# Fitting an antibody around a glutamate on MqsR

A glutamate sits in a loop of the MqsR family toxin from Xanthomonadales, flanked by helix and strand, and our starting antibody Fv reaches it with both side chains and backbone. All structures and binding outcomes here are computed, not measured.

Target sequence: MVTQPPERKADADYSLTRVHELANRESVHYAGTRVQVDVANLGYGLEEICACLSSLRPTDFSHAERYTPRGPWHDVYKLAWGLPGRAPDDLYVKFRMDDDVLVIELCSFHQHR

Starting Fv: VH: DVQLKQSGPGLVQPSQSLSITCTVSGFSLTNHGVHWVRQSPGKGLEWLGVIWRNGDKHYNAAFISRLTISKDNSKSQVFFKMNSLQANDTGIYYCGRSRPPSKIGYWGQGTSVTVSS VL: DIQMTQTTSSLSASLGDRVTISCRASQDISKYLNWYQQKPDGTVKLLIYYTNKLQSGVPSRFSGSGSGTDYSLTISNLEQEDIATYFCQQSYSETRTFGGGTKLEIK

Predicted complex (target, then binder):
Amino acid sequence: MVTQPPERKADADYSLTRVHELANRESVHYAGTRVQVDVANLGYGLEEICACLSSLRPTDFSHAERYTPRGPWHDVYKLAWGLPGRAPDDLYVKFRMDDDVLVIELCSFHQHR
Amino acid sequence: DVQLKQSGPGLVQPSQSLSITCTVSGFSLTNHGVHWVRQSPGKGLEWLGVIWRNGDKHYNAAFISRLTISKDNSKSQVFFKMNSLQANDTGIYYCGRSRPPSKIGYWGQGTSVTVSS
Amino acid sequence: DIQMTQTTSSLSASLGDRVTISCRASQDISKYLNWYQQKPDGTVKLLIYYTNKLQSGVPSRFSGSGSGTDYSLTISNLEQEDIATYFCQQSYSETRTFGGGTKLEIK
């Protein structure tokens, strides 16, 4: 067995306009239980995730990555964000979209060290 | 405490307009969408449309020519107006707050609407 | 529009029974399927979303399953408070559509 580092690229794979549209329409799911637990540990739920994703700017973009040669790209954003009246968290945010570009699958949402 | 309270007339004459106000509390209209759904004896539940947090709207195509949904964020009110009512528009009309992912999480009490000649 | 069909419009069962309510979509909806309960007084509440995710506060005797075009809601250990009409609803498309409902009565 060999594990390979993910392939990276410098450009976002998903239109930020589309990200904002889907977040505004609340078409956001957790990709798995780990990210759901991480979000809950920050004191948030999907409502806060939708607000955060709606606020993403091009300057928050870090890179895109994928884990297999024909697998879906995942866009990574890094930003300071939080609810009003709370100190922002330095966040690592990773997501993909489904094949039809109808749903955001949230893959990572945690403090970035 | 999320609440959606509906007001509006219960009896409407044919060809007249229906107006319902959904007044919300426990959340902000700038953070959530509001759906409209009706229930009629012949058709069960029908989704009518939604107004999203940023003001964008999507209407059921069958109603788009006579339905207007709008809101006033500062008053916490969502307005539903449907024109040209006929007898088959008789039913119970609900507003409901969105909840991700893609669900209607909290429902108003319903507005019973009778269209009679 | 995606048509949702609940072929059983009405169903009678005894307290303690296990009942299953079926829902079929006119096309693959990729598990974007919700279940709602409407009590006799007209109040509506969400039970299950994304096929099998239980909404907060809903008893664990409710469960959902399915994929593609075929979905079901199961109520185990039926209780008096479960007298209601149950509706499926697809959220795959922006235009939501509901099934016709299944009225559950206790005999």
């Amino acid at each position: 067995m060999v594990t390979q580092p993910p392939e990276r690229k410098a450009d976002a794979d998903y239109s930020l306009t589309r990200v904002h549209e889907l977040a505004n329409r609340e078409s956001v799911h957790y990709a798995g239980t780990r990210v759901q637990v991480d979000v809950a540990n920050l004191g948030y739920g999907l409502e806060e995730i939708c607000a955060c994703l709606s606020s993403l700017r091009p300057t928050d973009f870090s890179h895109a990555e994928r884990y297999t040669p024909r697998g879906p790209w995942h866009d990574v954003y890094k930003l300071a964000w939080g609810l009003p009246g709370r100190a922002p968290d330095d966040l690592y945010v990773k997501f993909r979209m489904d094949d039809d570009v109808l749903v955001i699958e949230l893959c990572s949402f945690h403090q970035h060290r | 405490d999320v609440q959606l309270k509906q007001s509006g007339p219960g009896l409407v004459q044919p060809s007249q307009s229906l107006s319902i106000t959904c007044t919300v509390s426990g959340f902000s209209l700038t953070n959530h969408g509001v759906h409209w759904v009706r229930q009629s004896p012949g058709k069960g539940l029908e989704w009518l449309g939604v107004i999203w947090r940023n003001g964008d709207k999507h209407y059921n195509a069958a109603f788009i020519s006579r339905l207007t949904i709008s809101k006033d964020n500062s008053k916490s009110q969502v307005f539903f107006k449907m024109n040209s009512l006929q007898a088959n528009d008789t039913g119970i009309y609900y507003c409901g707050r969105s909840r991700p992912p893609s669900k209607i999480g909290y429902w108003g009490q319903g507005t019973s609407v009778t269209v009679s000649s | 529009d995606i048509q949702m069909t609940q072929t059983t419009s009405s169903l009678s069962a005894s307290l303690g029974d296990r009942v299953t309510i079926s829902c079929r979509a006119s096309q693959d909806i990729s598990k974007y399927l919700n279940w709602y309960q409407q009590k006799p007084d007209g109040t509506v509440k969400l039970l299950i979303y994304y096929t099998n995710k239980l909404q907060s506060g809903v008893p664990s005797r409710f469960s959902g399953s399915g994929s593609g075009t075929d979905y079901s809601l199961t109520i185990s250990n039926l209780e008096q408070e479960d007298i209601a009409t149950y509706f499926c609803q697809q959220s795959y498309s922006e235009t939501r559509t509901f099934g016709g409902g299944t009225k559950l009565e206790i005999k």

Numbering runs sequentially along each chain. Antibody residues carry VH or VL; all others belong to the target.

That glutamate is Glu26, met by VH Trp52, VH Arg53 and CDR-H3. Around it lie Asn24, Arg25, His29, a helix bearing Glu47, and a patch including Asp100 and Leu102. Each step is compared with the current lead, initially the starting Fv.

## Asn24 and the neighboring loops

Problem 1. What does VH N54L do in CDR-H2?

Solution. It underperforms in silico. VH Asn54 rests against Asn24 and hydrogen-bonds to it, whereas leucine only grazes it. New bonds from VH Asp56 to Asn24 and VH Ser102 to Ser27 apparently cannot compensate, and VH Pro101 leaves Leu46. The exposed amide probably prefers a polar partner.

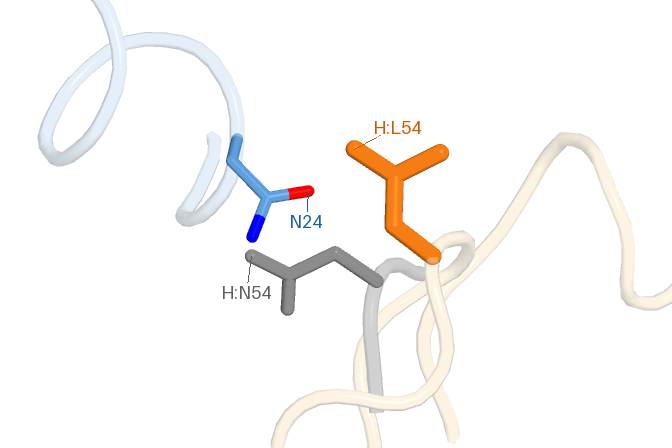
VH N54L beside Asn24, with the old side chain gray, the new one orange and target residues blue. Here and below, any dashes link polar atoms that lie close in one sampled model; the text goes by what most predictions agree on, which may be fewer bonds.

Problem 2. How does VH P101A in CDR-H3 fare alongside VL Y92L in CDR-L3?

Solution. The pair is expected to reduce affinity greatly, and no reliable complex emerges. In the lead, VH Pro101 lies against His29 and Leu46, while VL Tyr92 bonds to Asp100 and covers Leu102. Losing either the rigid proline or the phenolic ring could be responsible.

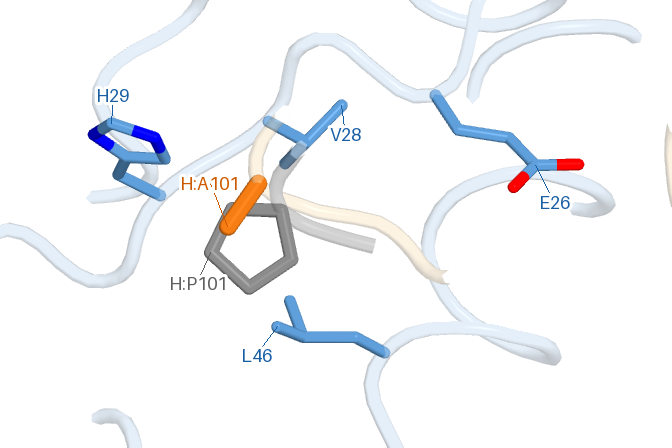
VH P101A near Glu26, Val28, His29 and Leu46.

Problem 3. What follows from VH D56T in CDR-H2?

Solution. This swap outperforms the starting Fv in silico and becomes the current lead. Aspartate hardly reaches Asn24, but threonine hydrogen-bonds to it, although VH Pro101 slips off Leu46. A neutral hydroxyl, able to donate or accept, plausibly suits the amide.

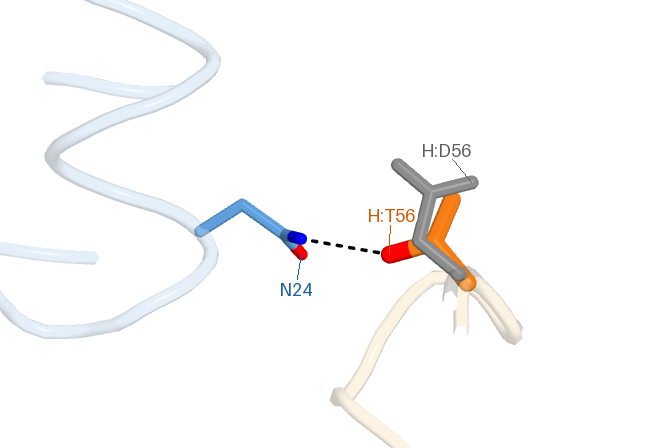
VH D56T next to Asn24.

## The charged side chains around Glu26

Problem 4. Does VH N31R in CDR-H1 make a difference?

Solution. Predicted affinity is essentially unchanged, so the lead stays. Asparagine brushes Glu26; arginine also reaches Glu48 and Leu83, but only lightly. Opposite charges are close without forming a steady pair.

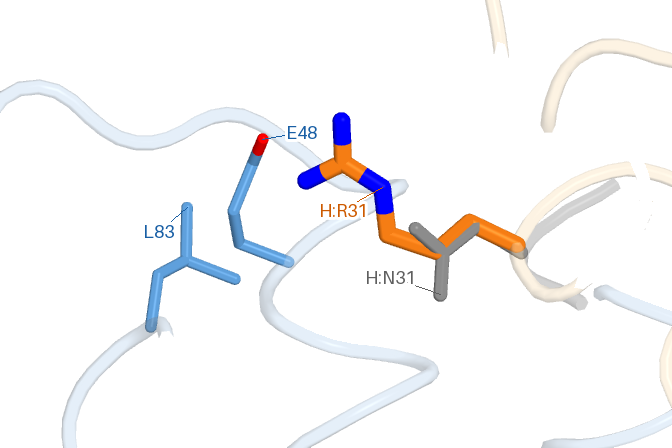
VH N31R with Glu48 and Leu83.

Problem 5. What about VH R53S in CDR-H2?

Solution. It underperforms by a wide margin in silico, with no dependable placement on the target. VH Arg53 forms a salt bridge with Glu26, and serine has neither its charge nor its reach. Since this swap stands alone, the arginine looks important to this lead.

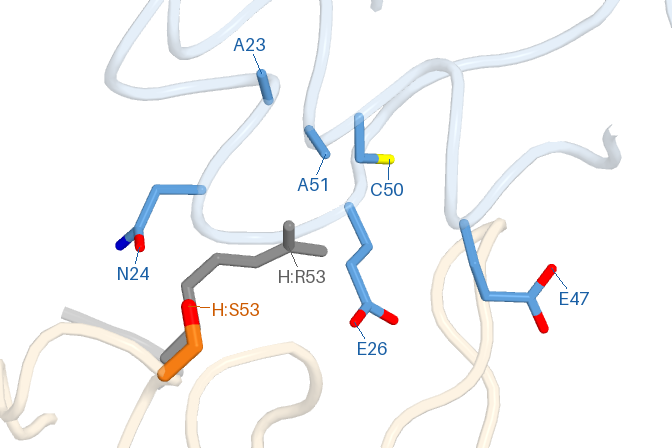
VH R53S laid onto the earlier design's pose, near Asn24, Glu26 and Glu47.

Problem 6. What happens with VH H58D in CDR-H2 plus VH K103P in CDR-H3?

Solution. Together they are expected to enhance affinity, and both are carried forward. VH His58 has no lasting contact, whereas aspartate forms a salt bridge with Arg25, which VL Glu94 gives up. VL Tyr32 gains a hydrogen bond to His29, and VL Tyr92 loses its bond to Asp100. Neither residue at VH 103 steadily touches the target, though proline might stiffen the loop. The credit cannot be divided.

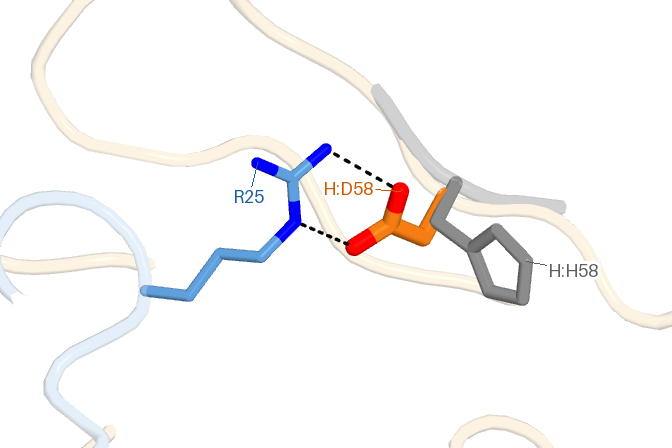
VH H58D facing Arg25.

Problem 7. How do VH W52Q and VH D58Q in CDR-H2 fare with VH P101K in CDR-H3?

Solution. A large reduction in affinity is expected, and the binding geometry becomes uncertain. The swaps remove the indole lying on Arg25 and Glu26, the charge paired with Arg25, and the ring against His29. Flexible polar side chains probably replace these poorly, but no single cause is isolated.

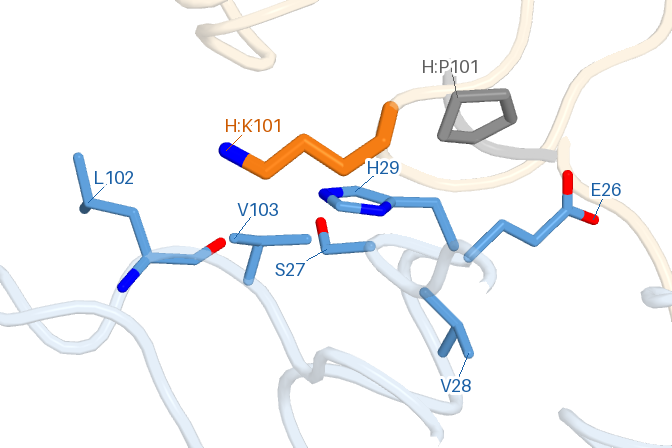
VH P101K laid onto the earlier design's pose, near Glu26, His29 and Val103.

Problem 8. Consider VH G33I, VH S98Q and VL Y92S, in CDR-H1, CDR-H3 and CDR-L3. What results?

Solution. The trio underperforms badly in silico and yields no trustworthy complex. VH Gly33 skims Glu26 and VH Ser98 hydrogen-bonds to it, so larger residues may crowd the glutamate. VL Tyr92 only brushes Asp100 and Leu102 in this lead, but its loss could also contribute.

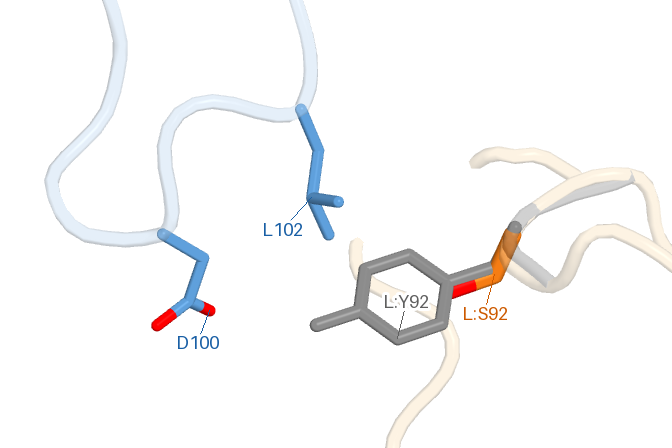
VL Y92S laid onto the earlier design's pose, beside Asp100 and Leu102.

## The acidic helix and His29

Problem 9. What if VH N31R is combined with VH R99M in CDR-H3?

Solution. The pair performs on a par with the current lead in silico and is not kept. VH Arg31 forms a salt bridge with Glu48, replacing a faint touch on Glu26. VH Arg99 only grazes Glu26 and Glu47, while methionine bonds to Glu26 through its backbone. Added contacts need not bring a predicted gain.

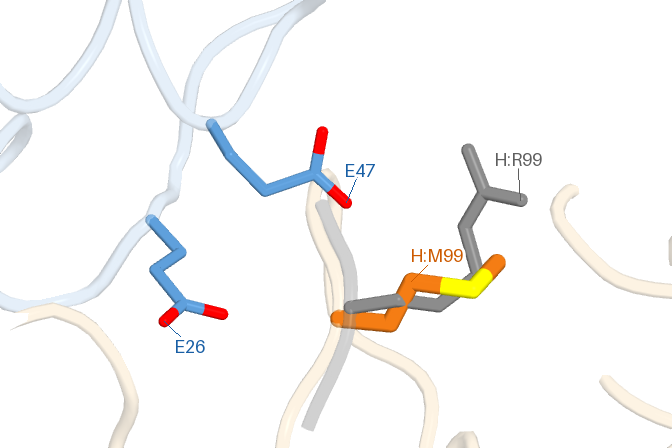
VH R99M near Glu26 and Glu47.

Problem 10. How does VH N31R alone behave in the current lead?

Solution. Again, little change in affinity is expected, and the lead holds. Where asparagine skims Glu26, arginine loosely touches Glu26, Glu47, Glu48 and Leu83, perhaps too mobile to settle on a partner.

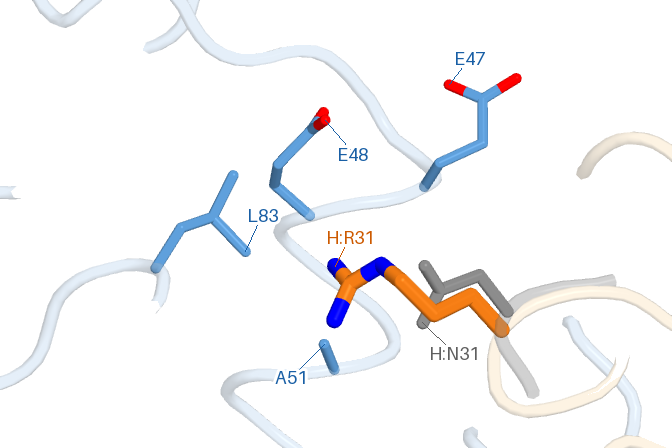
VH N31R among Glu47, Glu48, Ala51 and Leu83.

Problem 11. What does VH P100S do in CDR-H3?

Solution. It is expected to reduce affinity. Proline nestles against Glu26, Leu46, Glu47 and Cys50. Serine keeps touching Glu26 and bonds to the backbone of Glu26 and Val28, but abandons the helix. VH Gly33, VH Arg53 and VL Tyr92 gain contacts, while VH Trp52 leaves Glu26, VH Arg97 loses its salt bridge to Glu47, and VL Tyr32 its bond to His29. A compact nonpolar ring seems more valuable here than extra hydrogen bonds.

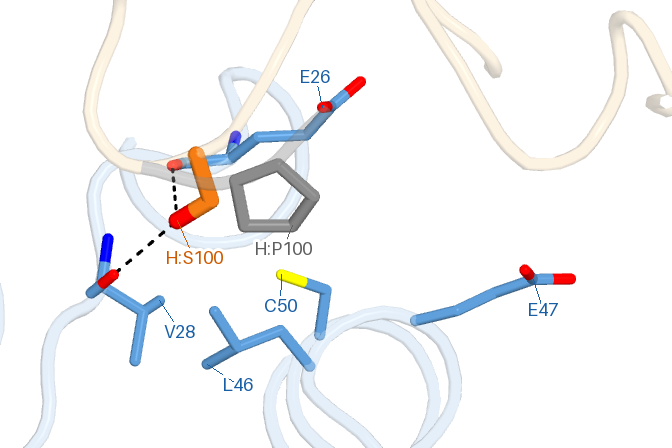
VH P100S amid Glu26, Val28, Leu46, Glu47 and Cys50.

Problem 12. What comes of VH N31R and VH R99M together with VL Y32F in CDR-L1?

Solution. This combination outperforms the current lead in silico, and all three swaps are adopted. The VH swaps again trade light touches for the Glu48 salt bridge and the backbone bond to Glu26. At VL 32, phenylalanine gives up tyrosine's hydrogen bond to His29 but lies against both His29 and Val103. Comparison with step 9 points to VL Y32F, at least in this company, perhaps because a nonpolar ring suits the valine.

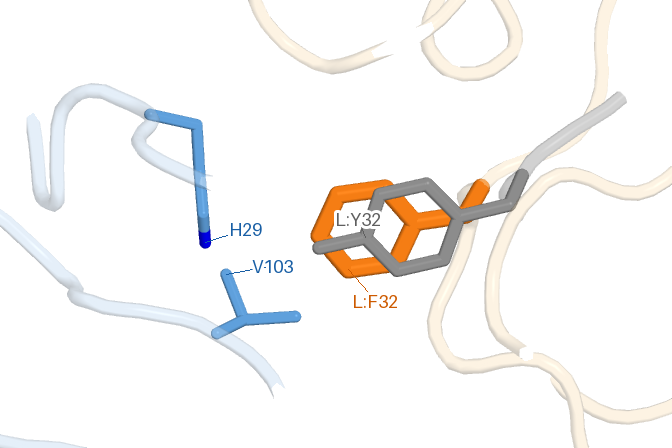
VL Y32F beside His29 and Val103.

## The heavy-chain loops and their surroundings

Problem 13. How do VH R31K, VH N54D and VH S98H, one in each heavy-chain CDR, fare?

Solution. They underperform in silico. Lysine shifts the salt bridge from Glu48 to Glu47, and aspartate keeps the Asn24 contacts while adding a backbone bond. Histidine replaces serine's bond to Glu26 by pressing on that residue and bonding to the Arg25 and Glu26 backbone. VH His32 gains bonds to Glu26 and Glu47, but VH Trp52 and VH Met99 lose hold of Glu26, and VH Pro100 of Glu47. The bulkier histidine may disturb the center, though its effect is not isolated.

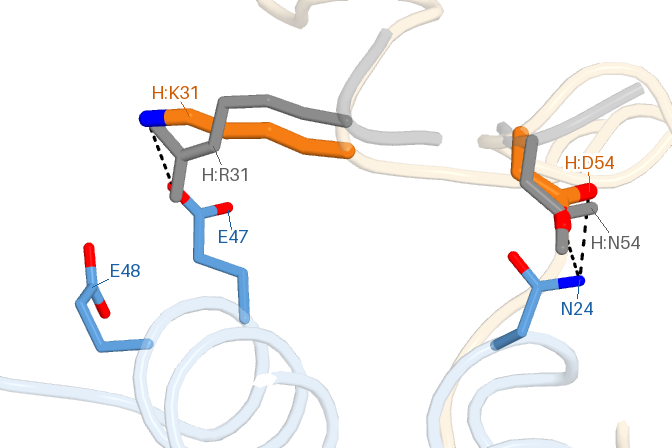
VH R31K and VH N54D with Asn24, Glu47 and Glu48.

Problem 14. What is the effect of VH P101V in CDR-H3 with VL F32V in CDR-L1?

Solution. Affinity is expected to fall sharply. Both original rings rest on His29, and the phenylalanine also on Val103. VH Val101 instead makes a backbone-to-backbone bond with Glu26, VL Val32 has no lasting contact, and VH Pro100 comes off Glu26. Uncovering His29 is a plausible cause.

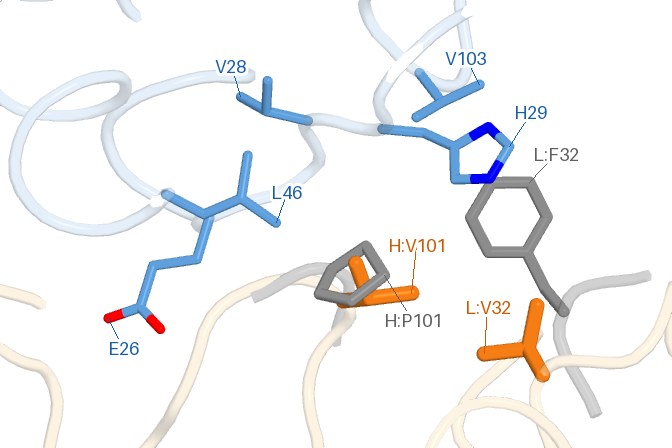
VH P101V and VL F32V near Glu26, His29 and Val103.

Problem 15. Does VH G105A, at the base of CDR-H3, matter?

Solution. It roughly matches the current lead in silico and is set aside. Neither residue steadily touches the target. VL Phe32 loses its packing on His29, and the contacts do not explain why that costs so little.

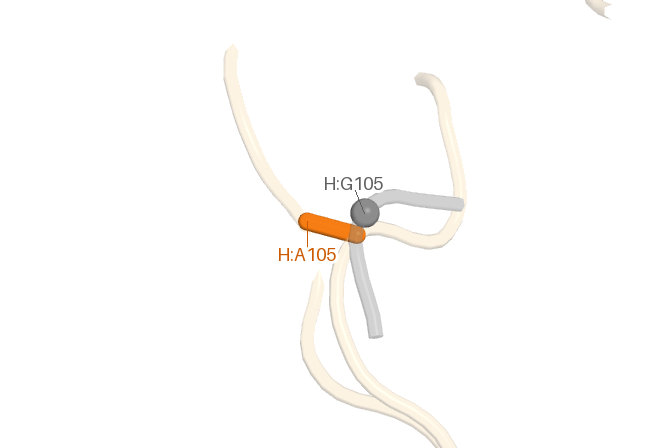
VH G105A, with no target residue close enough to draw.

Problem 16. What happens when VH R31K in CDR-H1 joins VH S98F and VH P100F in CDR-H3?

Solution. The variant heavily underperforms in silico, with no convincing bound arrangement. It replaces the arginine paired with Glu48, the serine bonded to Glu26 and the proline tucked against the helix. The phenyl rings may be too large, though these swaps cannot be judged separately.

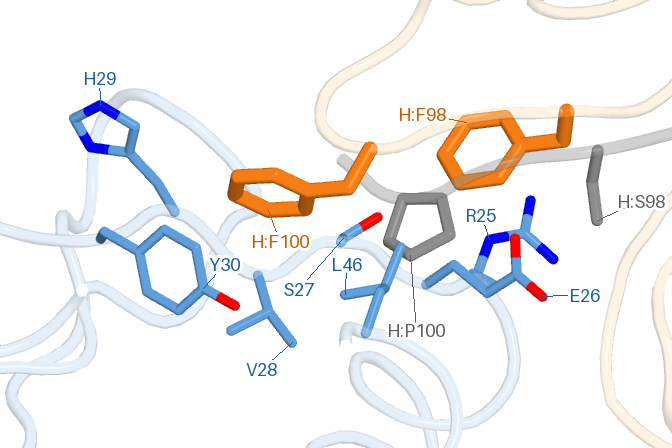
VH P100F and VH S98F near Arg25, Glu26, His29 and Leu46.

## What MqsR wants from a binder

The best design comes from step 12 and carries VH N31R, D56T, H58D, R99M and K103P, plus VL Y32F. It far outperforms the starting Fv in silico, with a confidently modelled interface.

Its sequence: VH: DVQLKQSGPGLVQPSQSLSITCTVSGFSLTRHGVHWVRQSPGKGLEWLGVIWRNGTKDYNAAFISRLTISKDNSKSQVFFKMNSLQANDTGIYYCGRSMPPSPIGYWGQGTSVTVSS VL: DIQMTQTTSSLSASLGDRVTISCRASQDISKFLNWYQQKPDGTVKLLIYYTNKLQSGVPSRFSGSGSGTDYSLTISNLEQEDIATYFCQQSYSETRTFGGGTKLEIK

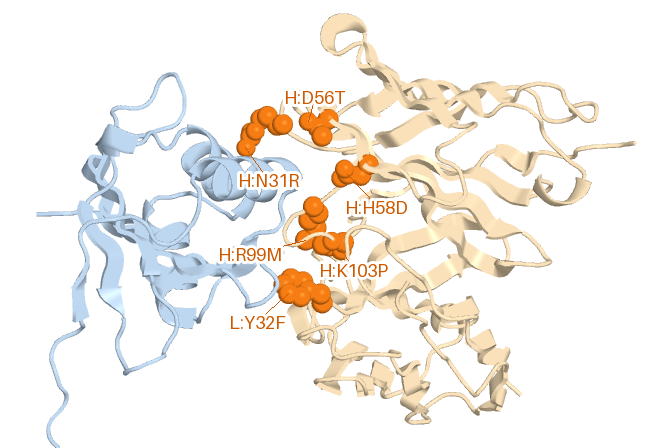
The whole final complex, with the target pale blue, the binder pale orange and side chains that differ from the start as orange spheres.

The predictions favor surrounding Glu26 with aromatic VH Trp52, the small hydroxyl of VH Ser98 and compact VH Pro100, which also fits the helix. They support keeping VH Arg53 and VH Thr56, although neither shows a steady contact in the final model.

Around this center, they favor polar VH Asn54 for Asn24, acidic VH Asp58 for Arg25 and basic VH Arg97 for Glu47; extra positive charge at VH 31 does little alone. Rings cover the His29 side: VH Pro101, VL Phe32 and VL Tyr50, with VL Tyr92 bonding to Asp98 and Asp100 and resting on Leu102.

The predictions argue against leucine at VH 54 and serine at VH 53 or VH 100. Bulk at VH 98 and replacement of VH Pro101 also look risky, though both appear only in combinations. Above all, they disfavor trading close packing for additional hydrogen bonds.